# Mutating a minibinder against an MPN domain-containing protein from Rhodobacterales

The target, an MPN domain-containing protein from Rhodobacterales: MTDRHRERQGSGDDVPAPLGDTPRHEQADGRPFGFSEASLRGLDDLDARLPPPDALTEPAFAPSFRMTDRLRPDAAAGGGLVRDTSGAARPHYWGHRERLRTRFLDGGHAPMPEYELLELLLFNAIPKIDVKPLAKRLLAAFGDLNGVVAASEHRILQVEGADRWVYLQLRLVDGFAQRMAQARVLQREVLASWDALIAYCRTVMAHREIEQFRVLFLDRKNTVIADEALGSGTVGHVPVYPREVAKRALELNASAVILVHNHPSGDPTPSREDITMTARVMAACEAIDVTVHDHIVVGKTCEVSFRATGLL

The starting minibinder: LVEEIFRALRRIARGLDPENREVLEENIEMIEEMFRGGGSPRDYVILARFVRRVKRWLRRLLRRARR

Predicted complex (target, then binder):
Amino acid sequence: MTDRHRERQGSGDDVPAPLGDTPRHEQADGRPFGFSEASLRGLDDLDARLPPPDALTEPAFAPSFRMTDRLRPDAAAGGGLVRDTSGAARPHYWGHRERLRTRFLDGGHAPMPEYELLELLLFNAIPKIDVKPLAKRLLAAFGDLNGVVAASEHRILQVEGADRWVYLQLRLVDGFAQRMAQARVLQREVLASWDALIAYCRTVMAHREIEQFRVLFLDRKNTVIADEALGSGTVGHVPVYPREVAKRALELNASAVILVHNHPSGDPTPSREDITMTARVMAACEAIDVTVHDHIVVGKTCEVSFRATGLL
Amino acid sequence: LVEEIFRALRRIARGLDPENREVLEENIEMIEEMFRGGGSPRDYVILARFVRRVKRWLRRLLRRARR
């Protein structure tokens, strides 16, 4: 019937849909909405069981409603449905994307859930479809934004709808975060910036899927003059060559170092191998008058200092 | 209670035109995500503020429909 109507008239005026020009979502009682004041009274009863809205004195998250108050009764008043019905209909996701961008630009990242931040990022990789399901799949697969951003290409590509362009966006964010955290540490005295140093180590290493060994090189004033990854291994093991640490310390004219590595398991407890390796690096550095100030093992949410725990 | 509120809001959303439904459902999902970890007392106040704003907005829609 629907196609028959279109064929008979040869234009869109025929009734391909039975009420053609009538909203298909109109409710059985003929109202323009499927809710009423009674619906709102039901919500009032539930709302009465919540804390008063004034209970917070600080600025609280307030959803940004950009909903138009305009009703769409019809085109008779000239303010009704417009050009989008002419066969080149605007994609449904277009309004959502623009509202999401506007909310981010007006209110920043803090009021937005992680999946919305991912949606904004994914817009750059996937221009034409709804990316919300993909954003939620990524968070489900990797736990949180940190896990998503740090995930390997292989694991990202296993998520339905993720491709190499999605992976590229995630790697860019990770790279920016690492560069920004590094800038707070480089050329700064370690004791004055210890919290920034720890935050940097967590940013770079806490969510890595394989072990990486890094060295922070210090001058005589304990200013960080360089930060280098000197080893990457498989899960549970990274080869560290004490000679390479000592060589780089000489090349950089460093007087001290801080050793850092991560445990992909998330447990920062030093292993027997970690202790043995640290002793070897210390011996090599001592031979050239370079002090190992500490060795930091980074877990998911915490870290262990060899010095603070008496291992140094 | 929190699930009952979201259920009621989604029921109302299904009764909206497609554009307003999409906007309301986006906001519901955003607030609902706050409660995935169990919800703090602060989150309950935010939910109360959200519900108040939605009710005000919905009542304005009903009034404009009766012009």
């Amino acid at each position: 019937m629907t196609d028959r109507h279109r064929e008979r008239q040869g234009s869109g005026d025929d009734v391909p849909a039975p009420l053609g020009d009538t909203p298909r979502h109109e409710q059985a009682d003929g109202r323009p909405f499927g809710f009423s004041e009674a619906s709102l009274r039901g919500l009032d009863d539930l709302d009465a069981r919540l804390p008063p809205p004034d209970a917070l004195t600080e600025p609280a998250f307030a959803p940004s409603f950009r909903m138009t108050d305009r009703l769409r009764p019809d085109a008779a008043a000239g303010g009704g449905l417009v050009r989008d019905t002419s066969g080149a209909a605007r994609p449904h996701y277009w309004g959502h994307r623009e509202r999401l961008r506007t909310r981010f630009l007006d209110g920043g990242h803090a009021p937005m859930p992680e999946y919305e931040l991912l949606e904004l990022l994914l817009f750059n990789a996937i221009p034409k479809i709804d990316v919300k399901p993909l954003a939620k799949r990524l968070l489900a697969a990797f736990g949180d934004l940190n896990g998503v951003v740090a995930a390997s290409e292989h694991r990202i590509l296993q998520v339905e709808g993720a491709d190499r362009w999605v992976y590229l966006q995630l790697r860019l964010v990770d790279g920016f975060a690492q560069r920004m955290a590094q800038a707070r540490v480089l050329q700064r005295e370690v004791l004055a910036s210890w919290d920034a140093l720890i935050a940097y180590c967590r940013t770079v290493m806490a969510h890595r899927e394989i072990e990486q060994f890094r060295v922070l090189f210090l001058d005589r004033k304990n200013t960080v003059i360089a930060d280098e990854a000197l080893g990457s291994g498989t899960v549970g093991h990274v080869p560290v060559y004490p000679r390479e640490v000592a060589k780089r310390a000489l090349e950089l004219n460093a007087s001290a170092v801080i050793l850092v590595h991560n445990h992909p398991s998330g447990d920062p407890t030093p292993s027997r191998e970690d202790i043995t390796m640290t002793a070897r690096v210390m011996a090599a550095c001592e031979a050239i008058d370079v002090t190992v100030h500490d060795h930091i093992v980074v877990g998911k949410t915490c870290e262990v200092s060899f010095r603070a725990t008496g291992l140094l | 209670l929190v699930e009952e509120i979201f259920r009621a809001l989604r029921r109302i959303a299904r009764g909206l035109d497609p554009e307003n439904r999409e906007v309301l459902e986006e906001n519901i999902e955003m607030i609902e995500e706050m409660f995935r970890g169990g919800g703090s007392p602060r989150d309950y106040v935010i939910l109360a503020r959200f519900v108040r704003r939605v009710k005000r907005w919905l009542r304005r829609l009903l009034r404009r429909a009766r012009r």

All structures and binding effects described here are computed, and none has been measured.

## G15Y

The first design places tyrosine at G15, which ends the binder's first helix and shares a backbone hydrogen bond with the target's G34. Compared with the parent sequence, meaning the leading design at the time of each mutation, G15Y is predicted to be neutral.

The new ring rests against the target's G34 and F35, but the hydrogen bond is gone and the binder sits differently. Its L16 loses the target's F33 and F35, and its L61 loses F33. The gains and losses may simply cancel, and glycine stays.

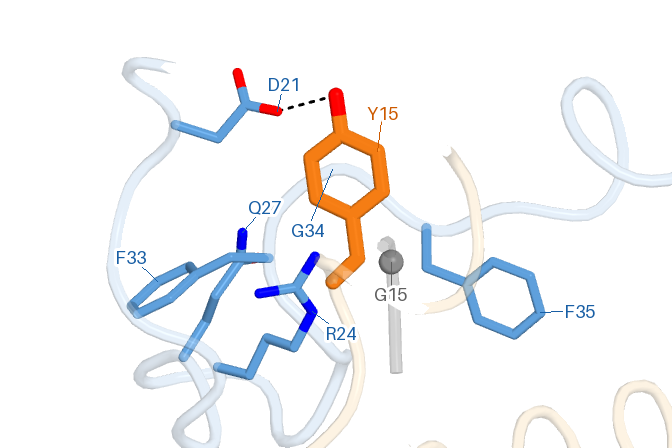
G15Y near the target's F33, G34 and F35, with the old residue in gray, the new side chain in orange and target residues in blue. Only one of the repeated predictions is pictured each time, with dashes for its possible hydrogen bonds; only those that persist from model to model count as bonds in the text.

## L16W

In the loop after the first helix, the binder's L16 lies against the target's F33 and F35. Enlarging it to tryptophan is predicted to be damaging.

The resulting complex cannot be modelled reliably, so there are no new contacts to interpret. An indole may be too bulky for the space beside these phenylalanines, though that remains a guess. Leucine is retained.

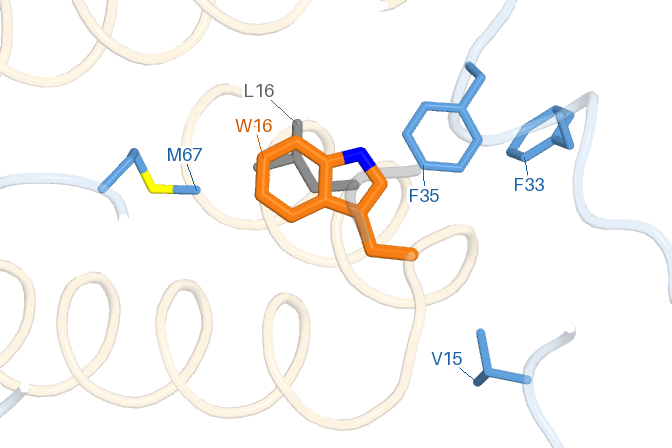
L16W with the target's V15, F33, F35 and M67.

## L1M

The binder's first residue, L1, touches the target's L46, R49 and L50. Methionine in its place is predicted to be tolerated, with no clear gain.

M1 still reaches the target's R49 and L50 but not L46, and farther away the binder's V54 loses the target's F65. A flexible chain end can probably accommodate either hydrophobic side chain. The parent sequence is unchanged.

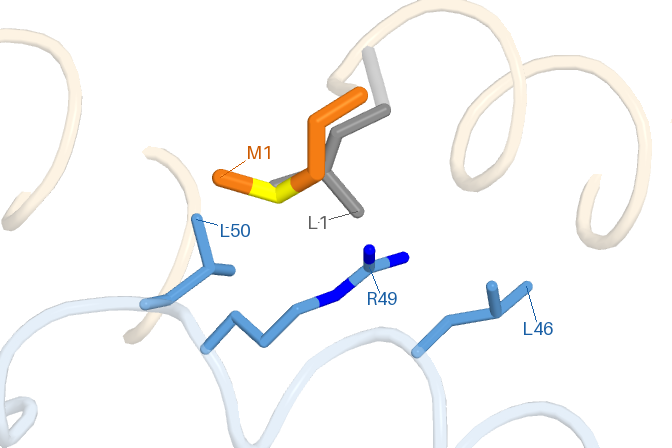
L1M beside the target's L46, R49 and L50.

## L9F

Within the first helix, the binder's L9 meets L43 on a target helix. This design substitutes phenylalanine, and predicted affinity is much higher.

F9 has the same partner, L43, but the binder settles into a different arrangement with the target. In the second helix, E22 and V23 leave the target's R99, and V23 also leaves M67. Instead, V23 touches the target's A283, N27 hydrogen-bonds to the backbone of A284, and M30 meets R243.

The gain may come from this rearrangement more than from the ring itself, since the local contact does not explain it. L9F enters the parent sequence.

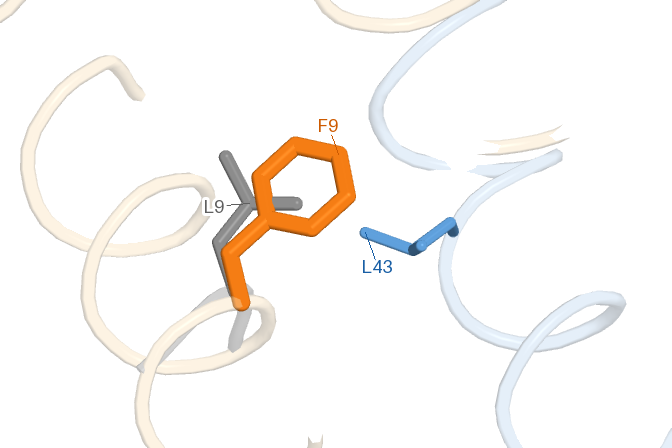
L9F at the target's L43, with the old binder overlaid on the new pose.

## W57F

In the current arrangement, W57 on the binder's third helix lies against the target's E286 and A287. Reducing it to phenylalanine is computed to be favorable.

F57 keeps both partners, and elsewhere the binder's R49 gains a hydrogen bond to the target's T57. Alanine and the aliphatic part of glutamate offer only a modest nonpolar surface, which a smaller ring may fit more comfortably. W57F is carried forward alongside L9F.

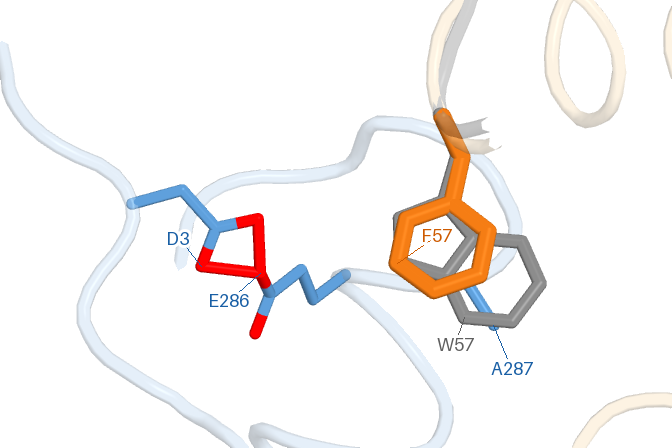
W57F with the target's D3, E286 and A287, the old binder superimposed on the new pose.

## N27G

N27, in the binder's second helix, now only grazes the target's R243, A246, A284, A287 and I288. Removing its side chain with N27G is predicted to be strongly deleterious.

G27 holds no lasting contact with the target, and the binder moves. Its M30 loses the target's A246, and its M34 loses K247. Some contacts form elsewhere, including a salt bridge from the binder's R59 to the target's D44, but they apparently do not compensate. Glycine probably leaves a gap, and its flexible backbone also tends to destabilize a helix. The mutation is dropped.

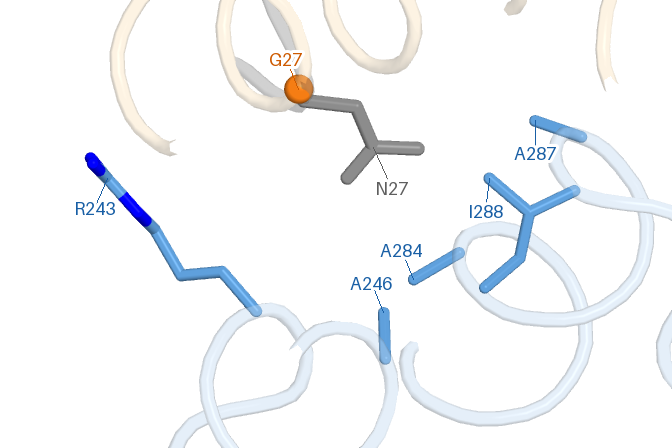
N27G facing the target's R243, A246, A284, A287 and I288.

## N27L

The next design replaces the same asparagine, with its light contacts to the target's R243, A246, A284, A287 and I288, with leucine. This mutation is predicted to be advantageous.

L27 brushes those residues just as lightly. The binder's E26 gains contact with the target's R243, and its R42 and V45 with L56, while M30 and M34 lose A246 and K247. These exchanges alone do not account for the result.

Leucine is close to asparagine in size, but it favors helices and has no amide to desolvate. That probably suits a site made largely of alanines and an isoleucine. N27L joins the parent sequence.

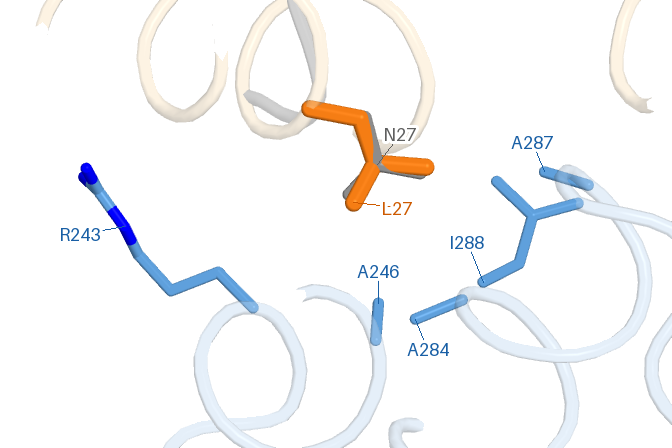
N27L among the target's R243, A246, A284, A287 and I288.

## L47A

On the third helix, the binder's L47 contacts the target's L50. Trimming it to alanine is predicted to be harmless, though not helpful.

A47 hardly reaches L50. The binder's L1, I5, A48 and V51 also cover that target leucine, which may make the contribution of L47 dispensable. With nothing gained, leucine remains.

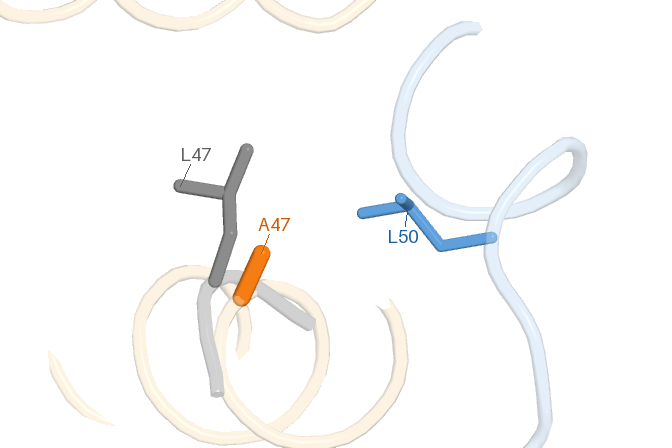
L47A next to the target's L50.

## Y44E

Y44, early in the binder's third helix, rests on P51 in a target loop. With glutamate here, predicted affinity is about the same.

E44 still touches P51, while the binder's M34 and L62 pick up the target's K247 and E37, respectively. The proline contact seems not to require an aromatic ring, perhaps because the methylene groups of glutamate can supply it. The parent sequence keeps tyrosine.

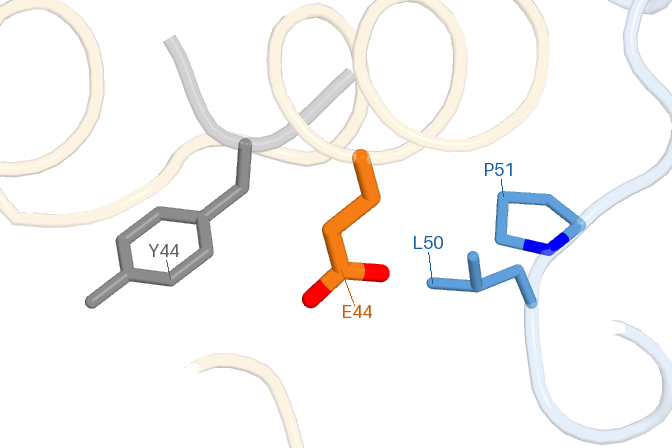
Y44E with the target's L50 and P51.

## R52M

R52, on the binder's third helix, forms a salt bridge with the target's D47, hydrogen-bonds to the backbones of D47 and P51, and lies against D47 and P53. Exchanging it for methionine is predicted to be neutral.

M52 retains only the contact with P53. Nearby, the binder's R42 and V45 trade the target's L56 for T57, its A48 gains P53, and its R49 loses a hydrogen bond to the backbone of L56. Polar interactions must repay the cost of displacing water, so even this well-connected arginine may add little overall. R52M is not adopted.

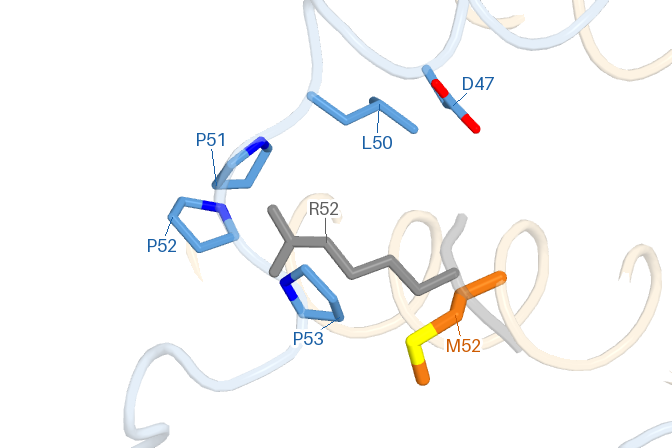
R52M alongside the target's D47, L50, P51, P52 and P53.

## F9Y

This design adds a hydroxyl to the binder's F9, whose ring contacts the target's L43. F9Y is predicted to be tolerated, without improving on the parent sequence.

Y9 keeps L43 and extends to the target's D47, forming a hydrogen bond. Other contacts are exchanged: the binder's M30 and M34 gain the target's A246 and K247, while its L1 and I12 lose L50 and S39. The new bond may do little more than replace one to water. Phenylalanine stays.

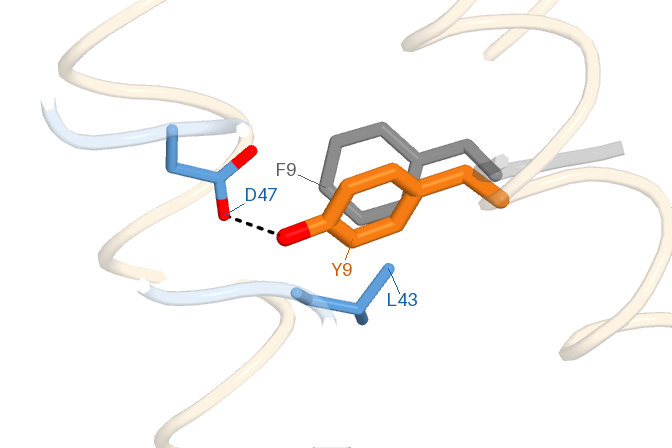
F9Y with the target's L43 and D47.

## L27F

The binder's L27 makes glancing contact with the target's R243, A246, A284, A287 and I288. Phenylalanine at this position is computed to be highly unfavorable.

F27 presses more firmly against A246, A284, A287 and I288, yet the binder's V23 loses the target's A283 and its L16 loses F33. The ring may act as a wedge that holds neighboring surfaces apart. Taken with the glycine and asparagine results, this suggests a site that wants a medium-sized nonpolar side chain, and shows that closer contact need not raise predicted affinity. Leucine is kept.

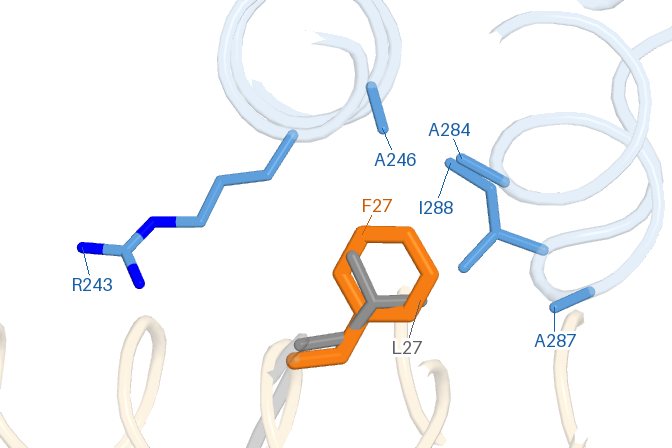
L27F against the target's R243, A246, A284, A287 and I288.

## F9L

Here the binder's F9, lying against the target's L43, returns to the original leucine, with F57 and L27 still present. Predicted affinity is essentially unchanged.

L9 also contacts L43. The binder's M34 gains the target's K247, its V51 loses L50, and the overall arrangement holds. The large earlier benefit of L9F therefore appears to depend on context: the later mutations may now support this arrangement without the ring. F9 remains in the parent sequence.

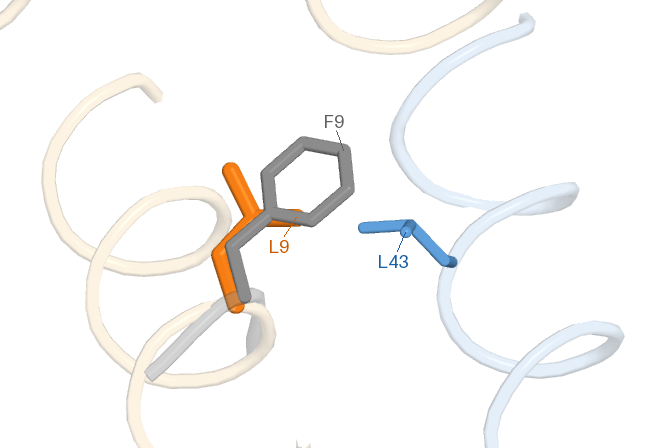
F9L beside the target's L43.

## L62I

Near the end of the third helix, the binder's L62 touches the target's F35 and S36. Its isomer isoleucine is predicted to be harmless here, but no better.

I62 preserves both contacts and adds the target's E37. Similar volume and hydrophobicity probably matter more at this site than where the side chain branches. Leucine is left in place.

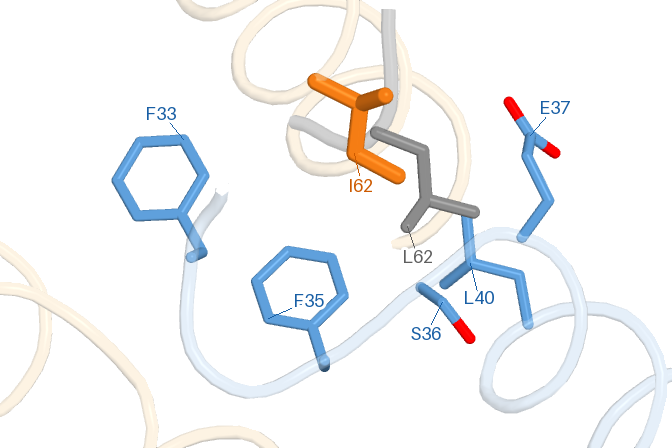
L62I with the target's F33, F35, S36, E37 and L40.

## E4Y

E4, on the binder's first helix, lies against the target's L46 and forms a salt bridge with its R49. Converting it to tyrosine is predicted to be neutral.

Y4 maintains the L46 contact and gives up the salt bridge. Either that ion pair contributes little, or the ring's larger nonpolar surface makes up for it. The parent sequence retains glutamate.

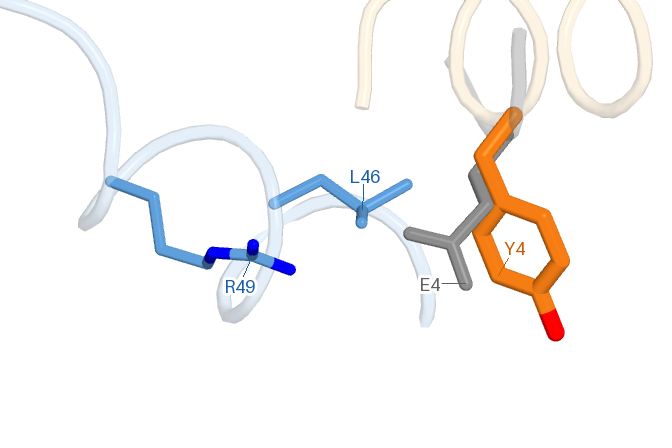
E4Y near the target's L46 and R49.

## E26D

On the second helix, the binder's E26 rests against the target's R243 and forms a salt bridge with it. Shortening it to aspartate is predicted to be tolerated, with no advantage.

D26 keeps both interactions, although the binder's R49 loses its hydrogen bond to the backbone of the target's L56. The flexible R243 can presumably meet a carboxylate at either length. E26D is not carried forward.

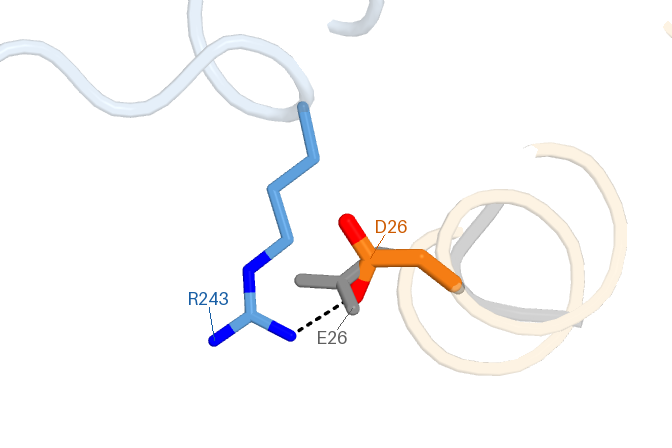
E26D with the target's R243.

## The resulting design

The best design overall carries L9F, W57F and N27L. Its predicted affinity is much higher than that of the starting minibinder, and its interface is modelled with confidence.

Its sequence: LVEEIFRAFRRIARGLDPENREVLEELIEMIEEMFRGGGSPRDYVILARFVRRVKRFLRRLLRRARR

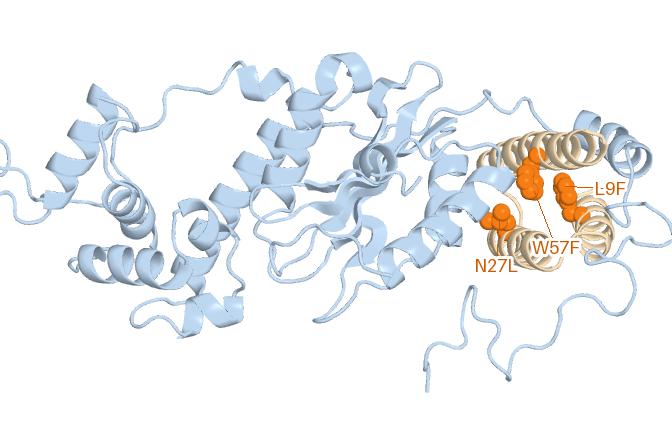
The whole final complex, with the target in pale blue, the binder in pale orange and side chains that differ from the start as orange spheres.

## What this target wants from a binder

The predictions favor nonpolar side chains of well-matched size. Binder position 27 is the most sensitive of those tested: leucine suits the site formed by the target's A246, A284, A287 and I288. At position 57, against the target's E286 and A287, phenylalanine is preferred to tryptophan. Position 16 does better with leucine than tryptophan beside the target's F33 and F35. Position 9 covers the target's L43, and once L27 and F57 are present, leucine, phenylalanine and tyrosine serve about equally.

Charge pairing surrounds these contacts in the model. The binder's E26 and E33 meet the target's R243, while basic residues on the third helix pair with the target's E37, D44, D47, E58, E251, E286 and D289. Most of these pairs are untested, and removing the salt bridge at binder position 4 or 52 has little predicted effect. Positions 1, 15, 26, 44, 47 and 62 also accept the substitutions tried, without benefit.

The predictions argue against glycine or phenylalanine at position 27 and tryptophan at 16 or 57. They favor fitting the side chain to the available space over adding bulk or contacts for their own sake.